The surface this antibody Fv covers is mostly helical, a mix of small hydrophobic side chains and polar or charged ones, with a few loop residues alongside. It belongs to a GTP-binding protein from Pseudomonadota, and the sequence may be just one domain.

Here is the target: MPLEHHPLNREFPEFKDTMRSLLQSDAHFARLAGEYQTLDSRIYEVEDGNQALDDSVLHGLKVQRVALKDEIARILKGAKG

And here is our starting design: VH: QVQLQESGPGLVKPSETLSLTCTVSGFSVSYYDLHWVRQAPGKGLEWLGVIYLGELELYNTPFTSRLTISVDTSKNQFSLKLSSVTAADTAVYYCARSEFNIFDHWGQGTLVTVSS VL: EIVLTQSPDFQSVTPKEKVTITCRASQSIDTQLHWYQQKPDQSPKLLIKHASTLESGIPSRFSGSGSGTDFTLTINSLEAEDAATYYCQQSFIYPWTFGQGTKLEIK

This is the structural model for those sequences.
């Protein structure tokens, strides 16, 4: 199976309206969302074979993606209540 | 390679709907941020809106009631519909891809004139 | 809404000279300021992102600096092909906005 992107809207489908609201009002959330999406695209490009990267560096990027997703999740859950 | 190309009618009558399509290649519309930006003749750039990750629409405030951005994943295209147009909507319309709202790839632009 | 004000609106310049264009934001936008070049009858082209990071493929004579509210684009030995309109753009907070543009022409 080919690897897939992990876009935020797929990871948090129940938070679409909350994400839209926060993107309009919260610069910190917008920055985190953008960093996550950039990192996810980078990881996809490496795993699809379009870029070369050491396995240990790739692992570090995946750990960072989890950390960003967790922080985003905390913000989304807090904003929704 | 990443490419974007606008298409649609160059002339639209007042009060009607302006409809444009952007055909992309080198990436999937579902996994990137895709924007419409316009430029009135002799004027600067104006951001209209975005569809994030093929699913999450966000529109600039003046356009929230008249602008729709949507994707067609089977054709790898995204589109703009702007209703109730006037002469003030005459502009070159660009589609663009962004990374964190930084516009790193642009289409060539298409001029749309609103005139009776 | 964040207003970006560029200076000057227009400048007539001589090749090989240093050119400086400024962009001032109506509130702090940290380093979330980006520069584009638009040549006549062409689409915009990204030059600099995050105030100072040169985009791949852009000549090293272009540089950017600044943070907060005051930003500068510098062309350190103008080439004839640099005749264009230059725009700053912020990605700090919705809605994403552009400066009004600075047009450079060759004397």
């Amino acid at each position: 199976m080919p690897l897939e992107h992990h876009p935020l809207n797929r990871e948090f489908p129940e938070f679409k309206d909350t994400m839209r609201s926060l993107l309009q009002s919260d610069a910190h959330f917008a920055r985190l969302a953008g960093e996550y999406q950039t990192l996810d695209s980078r990881i996809y490009e490496v795993e699809d074979g379009n870029q070369a990267l050491d396995d240990s560096v790739l692992h570090g990027l995946k750990v960072q993606r989890v950390a960003l997703k967790d922080e985003i999740a905390r913000i989304l859950k807090g904003a929704k209540g | 390679q990443v490419q974007l190309q606008e298409s649609g009618p160059g002339l639209v009558k007042p009060s009607e709907t302006l409809s444009l399509t952007c055909t992309v290649s080198g990436f999937s519309v579902s996994y990137y941020d895709l924007h419409w930006v316009r430029q009135a003749p002799g004027k600067g750039l104006e951001w209209l809106g975005v569809i994030y990750l093929g699913e999450l629409e966000l529109y600039n405030t003046p356009f929230t009631s008249r602008l729709t951005i949507s994707v067609d994943t089977s054709k790898n295209q995204f589109s703009l519909k702007l209703s109730s147009v006037t002469a003030a909507d005459t502009a070159v319309y660009y589609c663009a891809r962004s990374e964190f709202n930084i516009f790193d790839h642009w289409g060539q632009g298409t001029l749309v004139t609103v005139s009776s | 809404e964040i207003v970006l004000t560029q200076s000057p609106d227009f400048q007539s310049v001589t090749p090989k000279e240093k050119v400086t264009i400024t962009c001032r934001a109506s509130q702090s936008i940290d380093t979330q300021l980006h520069w584009y070049q638009q040549k006549p009858d062409q689409s915009p082209k990204l030059l600099i992102k995050h105030a100072s990071t040169l985009e791949s493929g852009i000549p090293s004579r272009f540089s950017g600096s600044g943070s907060g509210t005051d930003f500068t684009l510098t062309i350190n030995s103008l080439e004839a092909e640099d005749a264009a309109t230059y725009y700053c753009q912020q990605s700090f907070i919705y809605p994403w906005t552009f400066g009004q543009g600075t047009k450079l022409e060759i004397k």

Every structure and outcome here comes from computer prediction, with nothing measured in an assay. HC and LC mark the binder's heavy and light chains, each numbered sequentially.

At the start, the first HC loop touches target H5 and Q37, the second reaches target N9, K16, R20 and their neighbours, and the third rests on target A30 and G34. The third LC loop covers target Q24 and A27. We compare each mutant with the working design, the best one so far.

## HC E57D + LC Y94R

With HC E57D + LC Y94R, the modelled interface deteriorates sharply. HC E57 normally forms a salt bridge with target R20, and LC Y94 lies against target Q24. The mutant cannot be placed reliably, so we can only guess that a shorter acid, or a new positive charge near target R20, fits poorly. We keep the starting design.

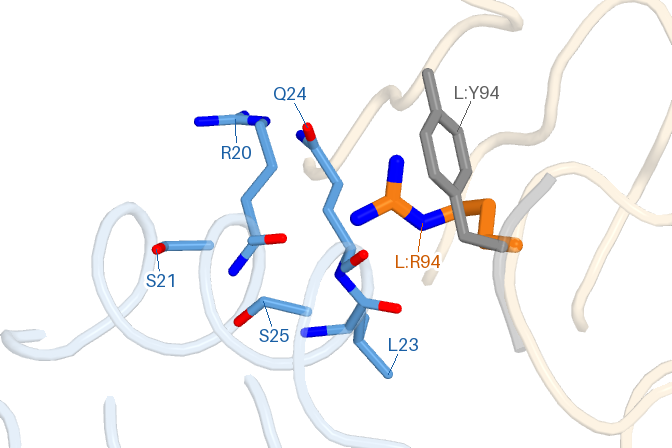
LC Y94R is overlaid on the earlier pose, old side chain gray and new orange, with target residues including R20 and Q24 in blue. In every panel, a dashed line is a polar contact in that particular model; some don't hold up in repeat predictions, and the text doesn't count them.

## HC D33H + HC E55D

HC D33H + HC E55D is predicted to destabilize the complex greatly, and we leave it behind. The original HC D33 hydrogen-bonds to target Q37, and HC E55 to target N9. Without a trustworthy structure of the mutant, we cannot tell what becomes of either bond.

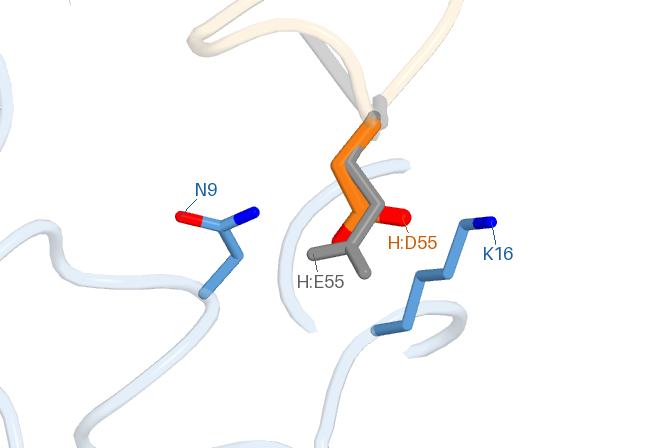
HC E55D is overlaid on the earlier pose beside target N9 and K16.

## HC Y52A + HC E55D

With HC Y52A + HC E55D, the modelled interface improves, giving us a new working design. HC A52 gives up the tyrosine's contact with target L23, while HC D55 keeps the hydrogen bonds to target N9 and K16. Elsewhere, the salt bridge to target R20 goes, but HC Y31 gains packing on target Y44 and backbone hydrogen bonds to target Q37 and S41.

Removing a bulky ring may let the loops settle differently. Since HC E55D is tolerated here, suspicion for the previous result shifts toward HC D33H.

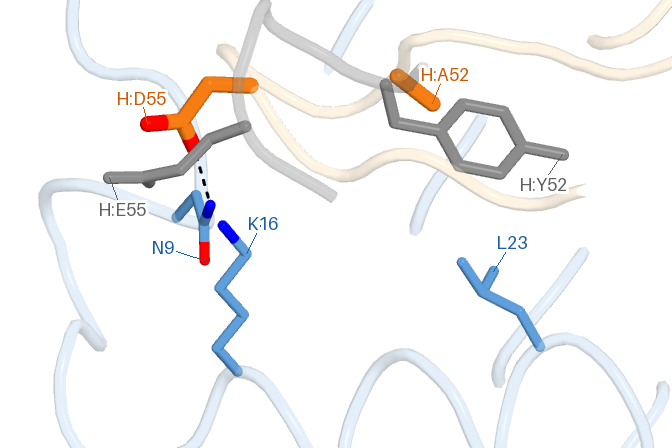
HC Y52A and HC E55D appear with target N9, K16 and L23.

## HC Y31Q + LC I93F

HC Y31Q + LC I93F makes the modelled interaction weaker, so neither stays. Glutamine loses the tyrosine's packing and hydrogen bond with target Y44. LC I93 spans target L23 through D26, whereas phenylalanine touches only Q24 and S25 of that stretch. Either loss could be responsible.

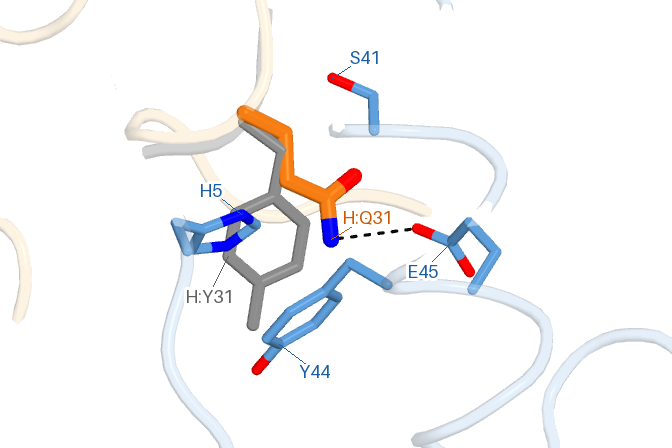
HC Y31Q is shown among target H5, S41, Y44 and E45.

## HC Y31H + HC S98T

HC Y31H + HC S98T is predicted to stabilize the complex, and both join the working design. Histidine's smaller ring still lies against target H5 and Y44. HC position 98 makes no lasting target contact before or after, but nearby HC F100 now reaches target R42. Threonine may be shaping the loop, though we cannot separate the two mutations.

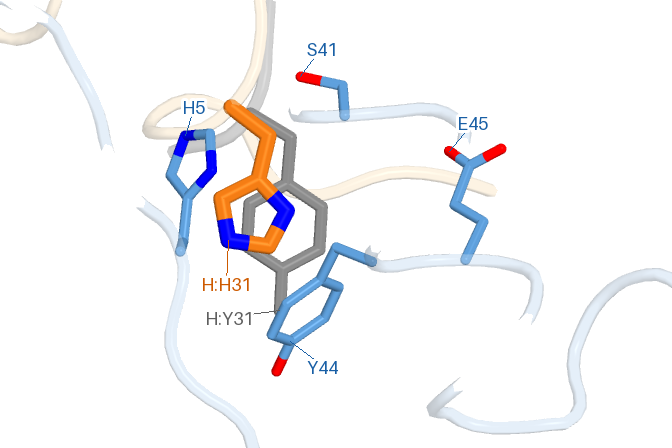
HC Y31H sits near target H5, S41 and Y44.

## HC H31M + HC D55T

After HC H31M + HC D55T, the modelled interface is about the same, and the working design stands. Methionine also covers target H5 and Y44, suggesting that a ring is optional. Threonine keeps the hydrogen bond to target N9 but, being neutral, loses the salt bridge to target K16.

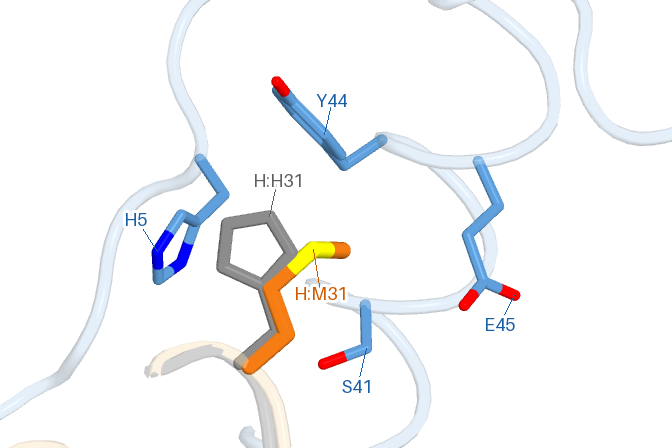
HC H31M is drawn with target H5, S41 and Y44.

## HC D55K + LC I93L

HC D55K + LC I93L leaves the modelled interaction essentially unchanged and is not adopted. Lysine loses the bond to target N9 and the salt bridge to target K16, retaining only a backbone hydrogen bond to the latter. Leucine lets go of target L23 but still covers target Q24 through A27. Even a charge reversal seems tolerable at HC position 55.

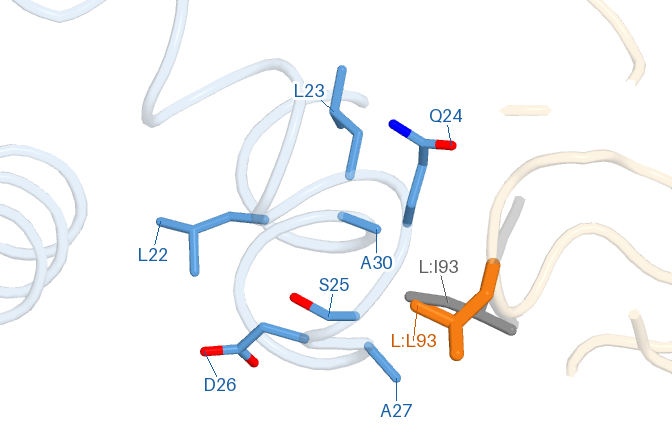
LC I93L lies beside the target stretch from L22 to A27.

## HC L53M + LC Y94H

Predicted stability holds level with HC L53M + LC Y94H, so the working design stays. Methionine keeps target L8 and L23 and trades target A33 for M19 and F29, all hydrophobic partners. Histidine preserves the tyrosine's packing on target L23 and Q24 and adds a hydrogen bond to the backbone of that leucine. These gains may offset losses elsewhere, including the bond from HC Y32 to target E45.

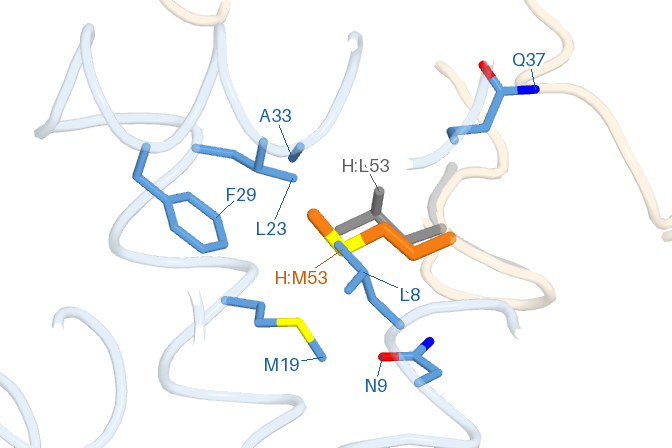
HC L53M appears among target L8, M19, L23 and F29.

## HC N101H + LC F92Y

With HC N101H + LC F92Y, the modelled interface deteriorates, and we drop both. Histidine adds packing on target A30 and G34, and tyrosine keeps the contact with target A27, so the local contacts do not explain the result. Farther off, LC D30 gains a salt bridge to target R31, while HC E99 and HC F100 both lose target R42, perhaps because their loop shifts.

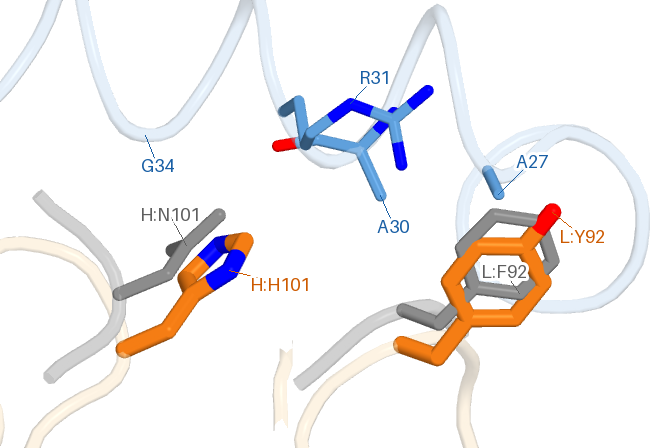
HC N101H and LC F92Y are shown with target A27, A30, R31 and G34.

## LC F92V + LC Y94S

The modelled interaction gets much weaker with LC F92V + LC Y94S, and we discard the pair. Valine still touches target A27. Serine keeps the backbone hydrogen bond with target L23 but no longer packs against it, and the second HC loop loses contacts too. Removing two aromatic rings plausibly leaves this patch poorly filled.

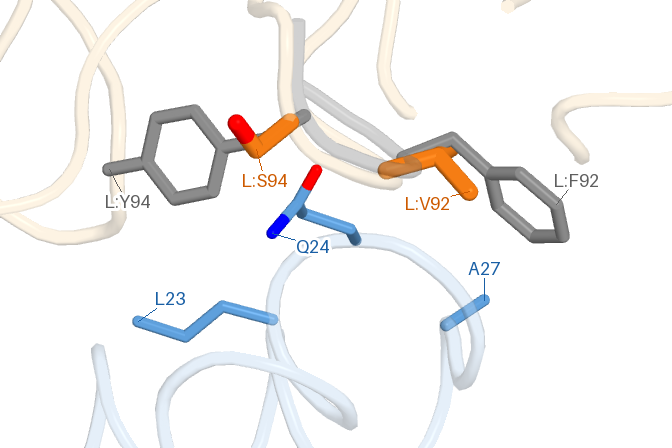
LC F92V and LC Y94S appear beside target L23, Q24 and A27.

## HC H31I + HC E99N

HC H31I + HC E99N makes little difference to the modelled interface and is not carried forward. Isoleucine maintains the packing on target H5 and Y44. Asparagine gives up the salt bridge to target R42 but hydrogen-bonds to target Q37 and T38, which may compensate.

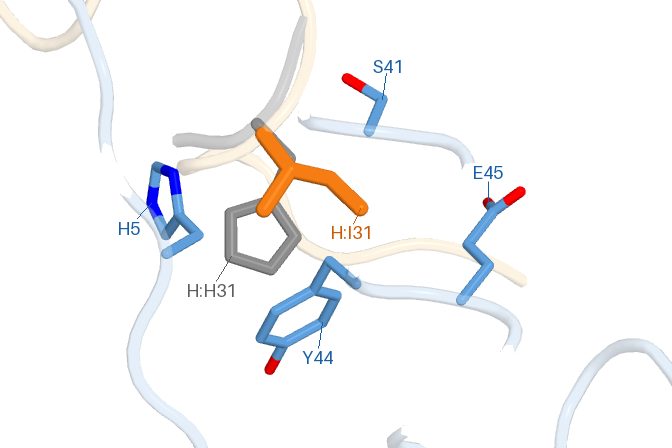
HC H31I is drawn near target H5, Y44 and E45.

## LC Q32Y + LC I93Q

With LC Q32Y + LC I93Q, the modelled interaction stays about as strong, and we retain the working design. Tyrosine leans on target R31, which the old glutamine only grazes. Meanwhile LC Q93 withdraws from target L23 through D26, keeping just target A27. The gain and loss may cancel.

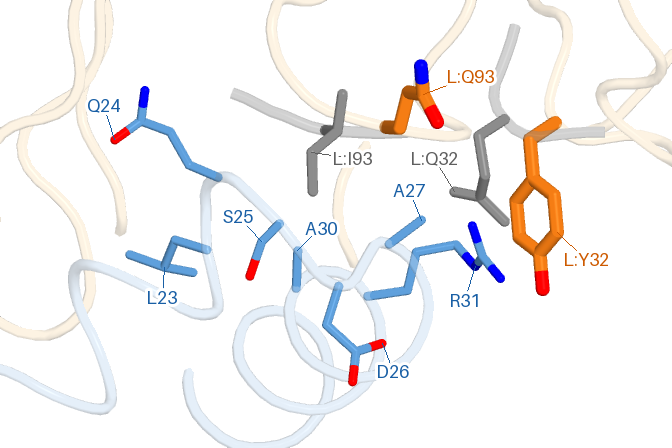
LC Q32Y and LC I93Q are shown with target L23 through A27, A30 and R31.

## HC H31S + HC E99K

HC H31S + HC E99K is predicted to destabilize the complex, so we set it aside. Serine hydrogen-bonds to target H5 but loses the packing there and on target Y44. Lysine still touches target T38, yet replaces the salt bridge to target R42 with a like charge. Both changes could contribute.

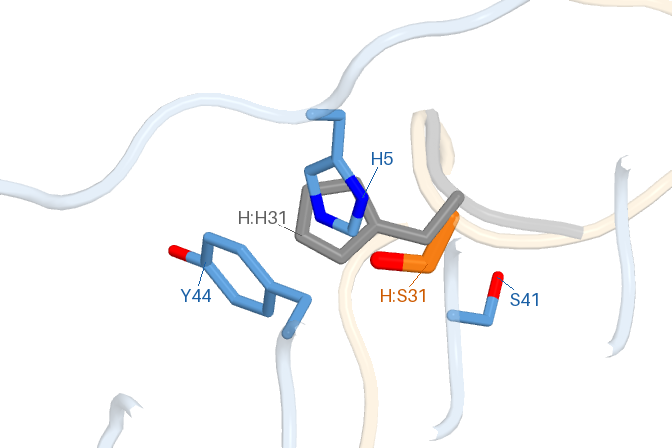
HC H31S appears with target H5, S41 and Y44.

## HC L58H + HC F100M

On making HC L58H + HC F100M, we see the modelled interface deteriorate severely, and neither is kept. The more polar histidine retains target Q24 but loses hydrophobic target L23. Methionine retains target E35 and T38 but loses target R42, whose salt bridge with HC E99 also disappears. The flat phenylalanine ring may help hold that arginine in place.

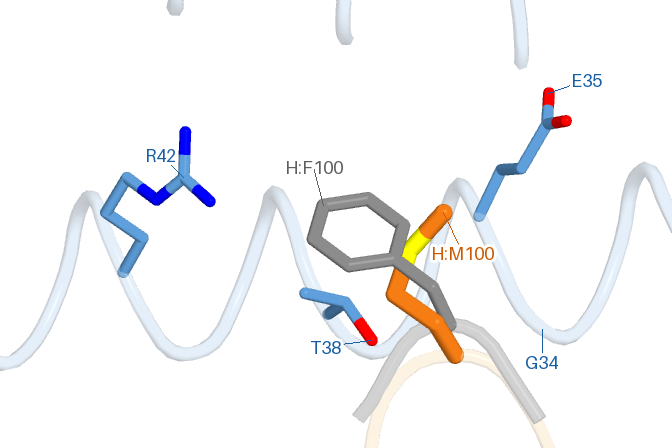
HC F100M lies near target E35, T38 and R42.

## HC D33M + HC D104M

With HC D33M + HC D104M, the modelled interaction gets stronger, and both enter the working design. By now HC D33 only brushes target Q37, whereas methionine packs against target G34 and Q37. Glycine leaves an open spot on a helix, which a flexible nonpolar side chain may suit. HC N101 also gains contacts with target R31 and G34. HC position 104 has no persistent target contact either way, so any contribution from it is probably indirect.

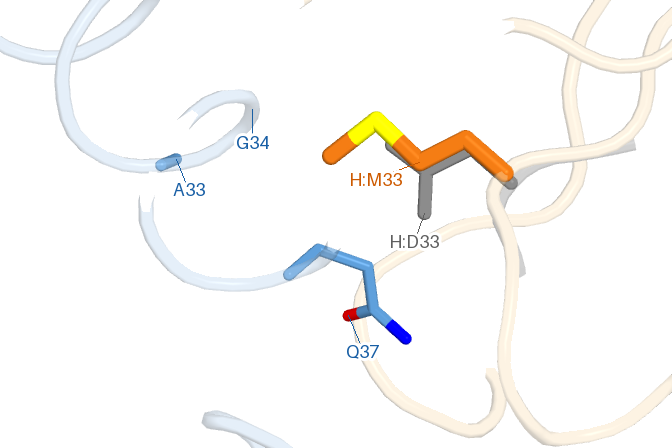
HC D33M is shown against target A33, G34 and Q37.

## The resulting design

This last mutant is our best overall, with a confidently modelled interface far better than the starting one. It carries HC Y31H + D33M + Y52A + E55D + S98T + D104M, and the LC is unchanged.

Here is its sequence: VH: QVQLQESGPGLVKPSETLSLTCTVSGFSVSHYMLHWVRQAPGKGLEWLGVIALGDLELYNTPFTSRLTISVDTSKNQFSLKLSSVTAADTAVYYCARTEFNIFMHWGQGTLVTVSS VL: EIVLTQSPDFQSVTPKEKVTITCRASQSIDTQLHWYQQKPDQSPKLLIKHASTLESGIPSRFSGSGSGTDFTLTINSLEAEDAATYYCQQSFIYPWTFGQGTKLEIK

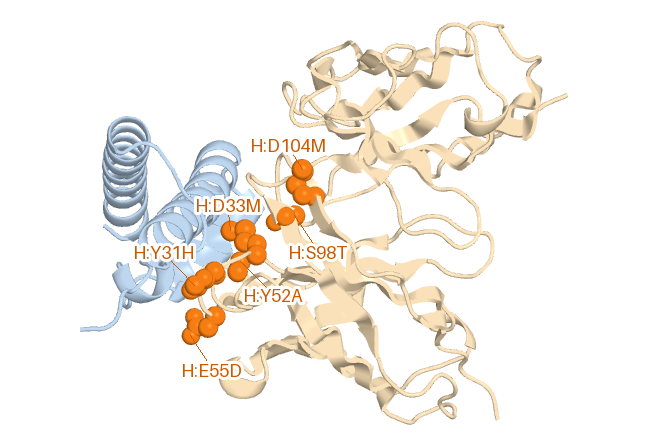
The whole complex shows the target in pale blue, the binder in pale orange and the mutated side chains as orange spheres.

So what does this target want? Our mutations come in pairs, so these lessons are inferences. Around target L23 to A27, the predictions favor hydrophobic and aromatic cover: leucine at HC 58, phenylalanine at LC 92 and a ring at LC 94. They favor leucine or methionine at HC 53, with a small neighbour at HC 52.

Along target G34 to Y44, they favor methionine at HC 33, phenylalanine at HC 100, and an acid or neutral hydrogen-bonding side chain at HC 99. HC 31 does best with a ring or hydrophobic side chain that reaches both target H5 and Y44. HC 55 and, to a degree, LC 93 are more forgiving.

The predictions argue against stripping the rings from the third LC loop, putting positive charge at HC 99 or LC 94, and introducing histidine at HC 33, 58 or 101.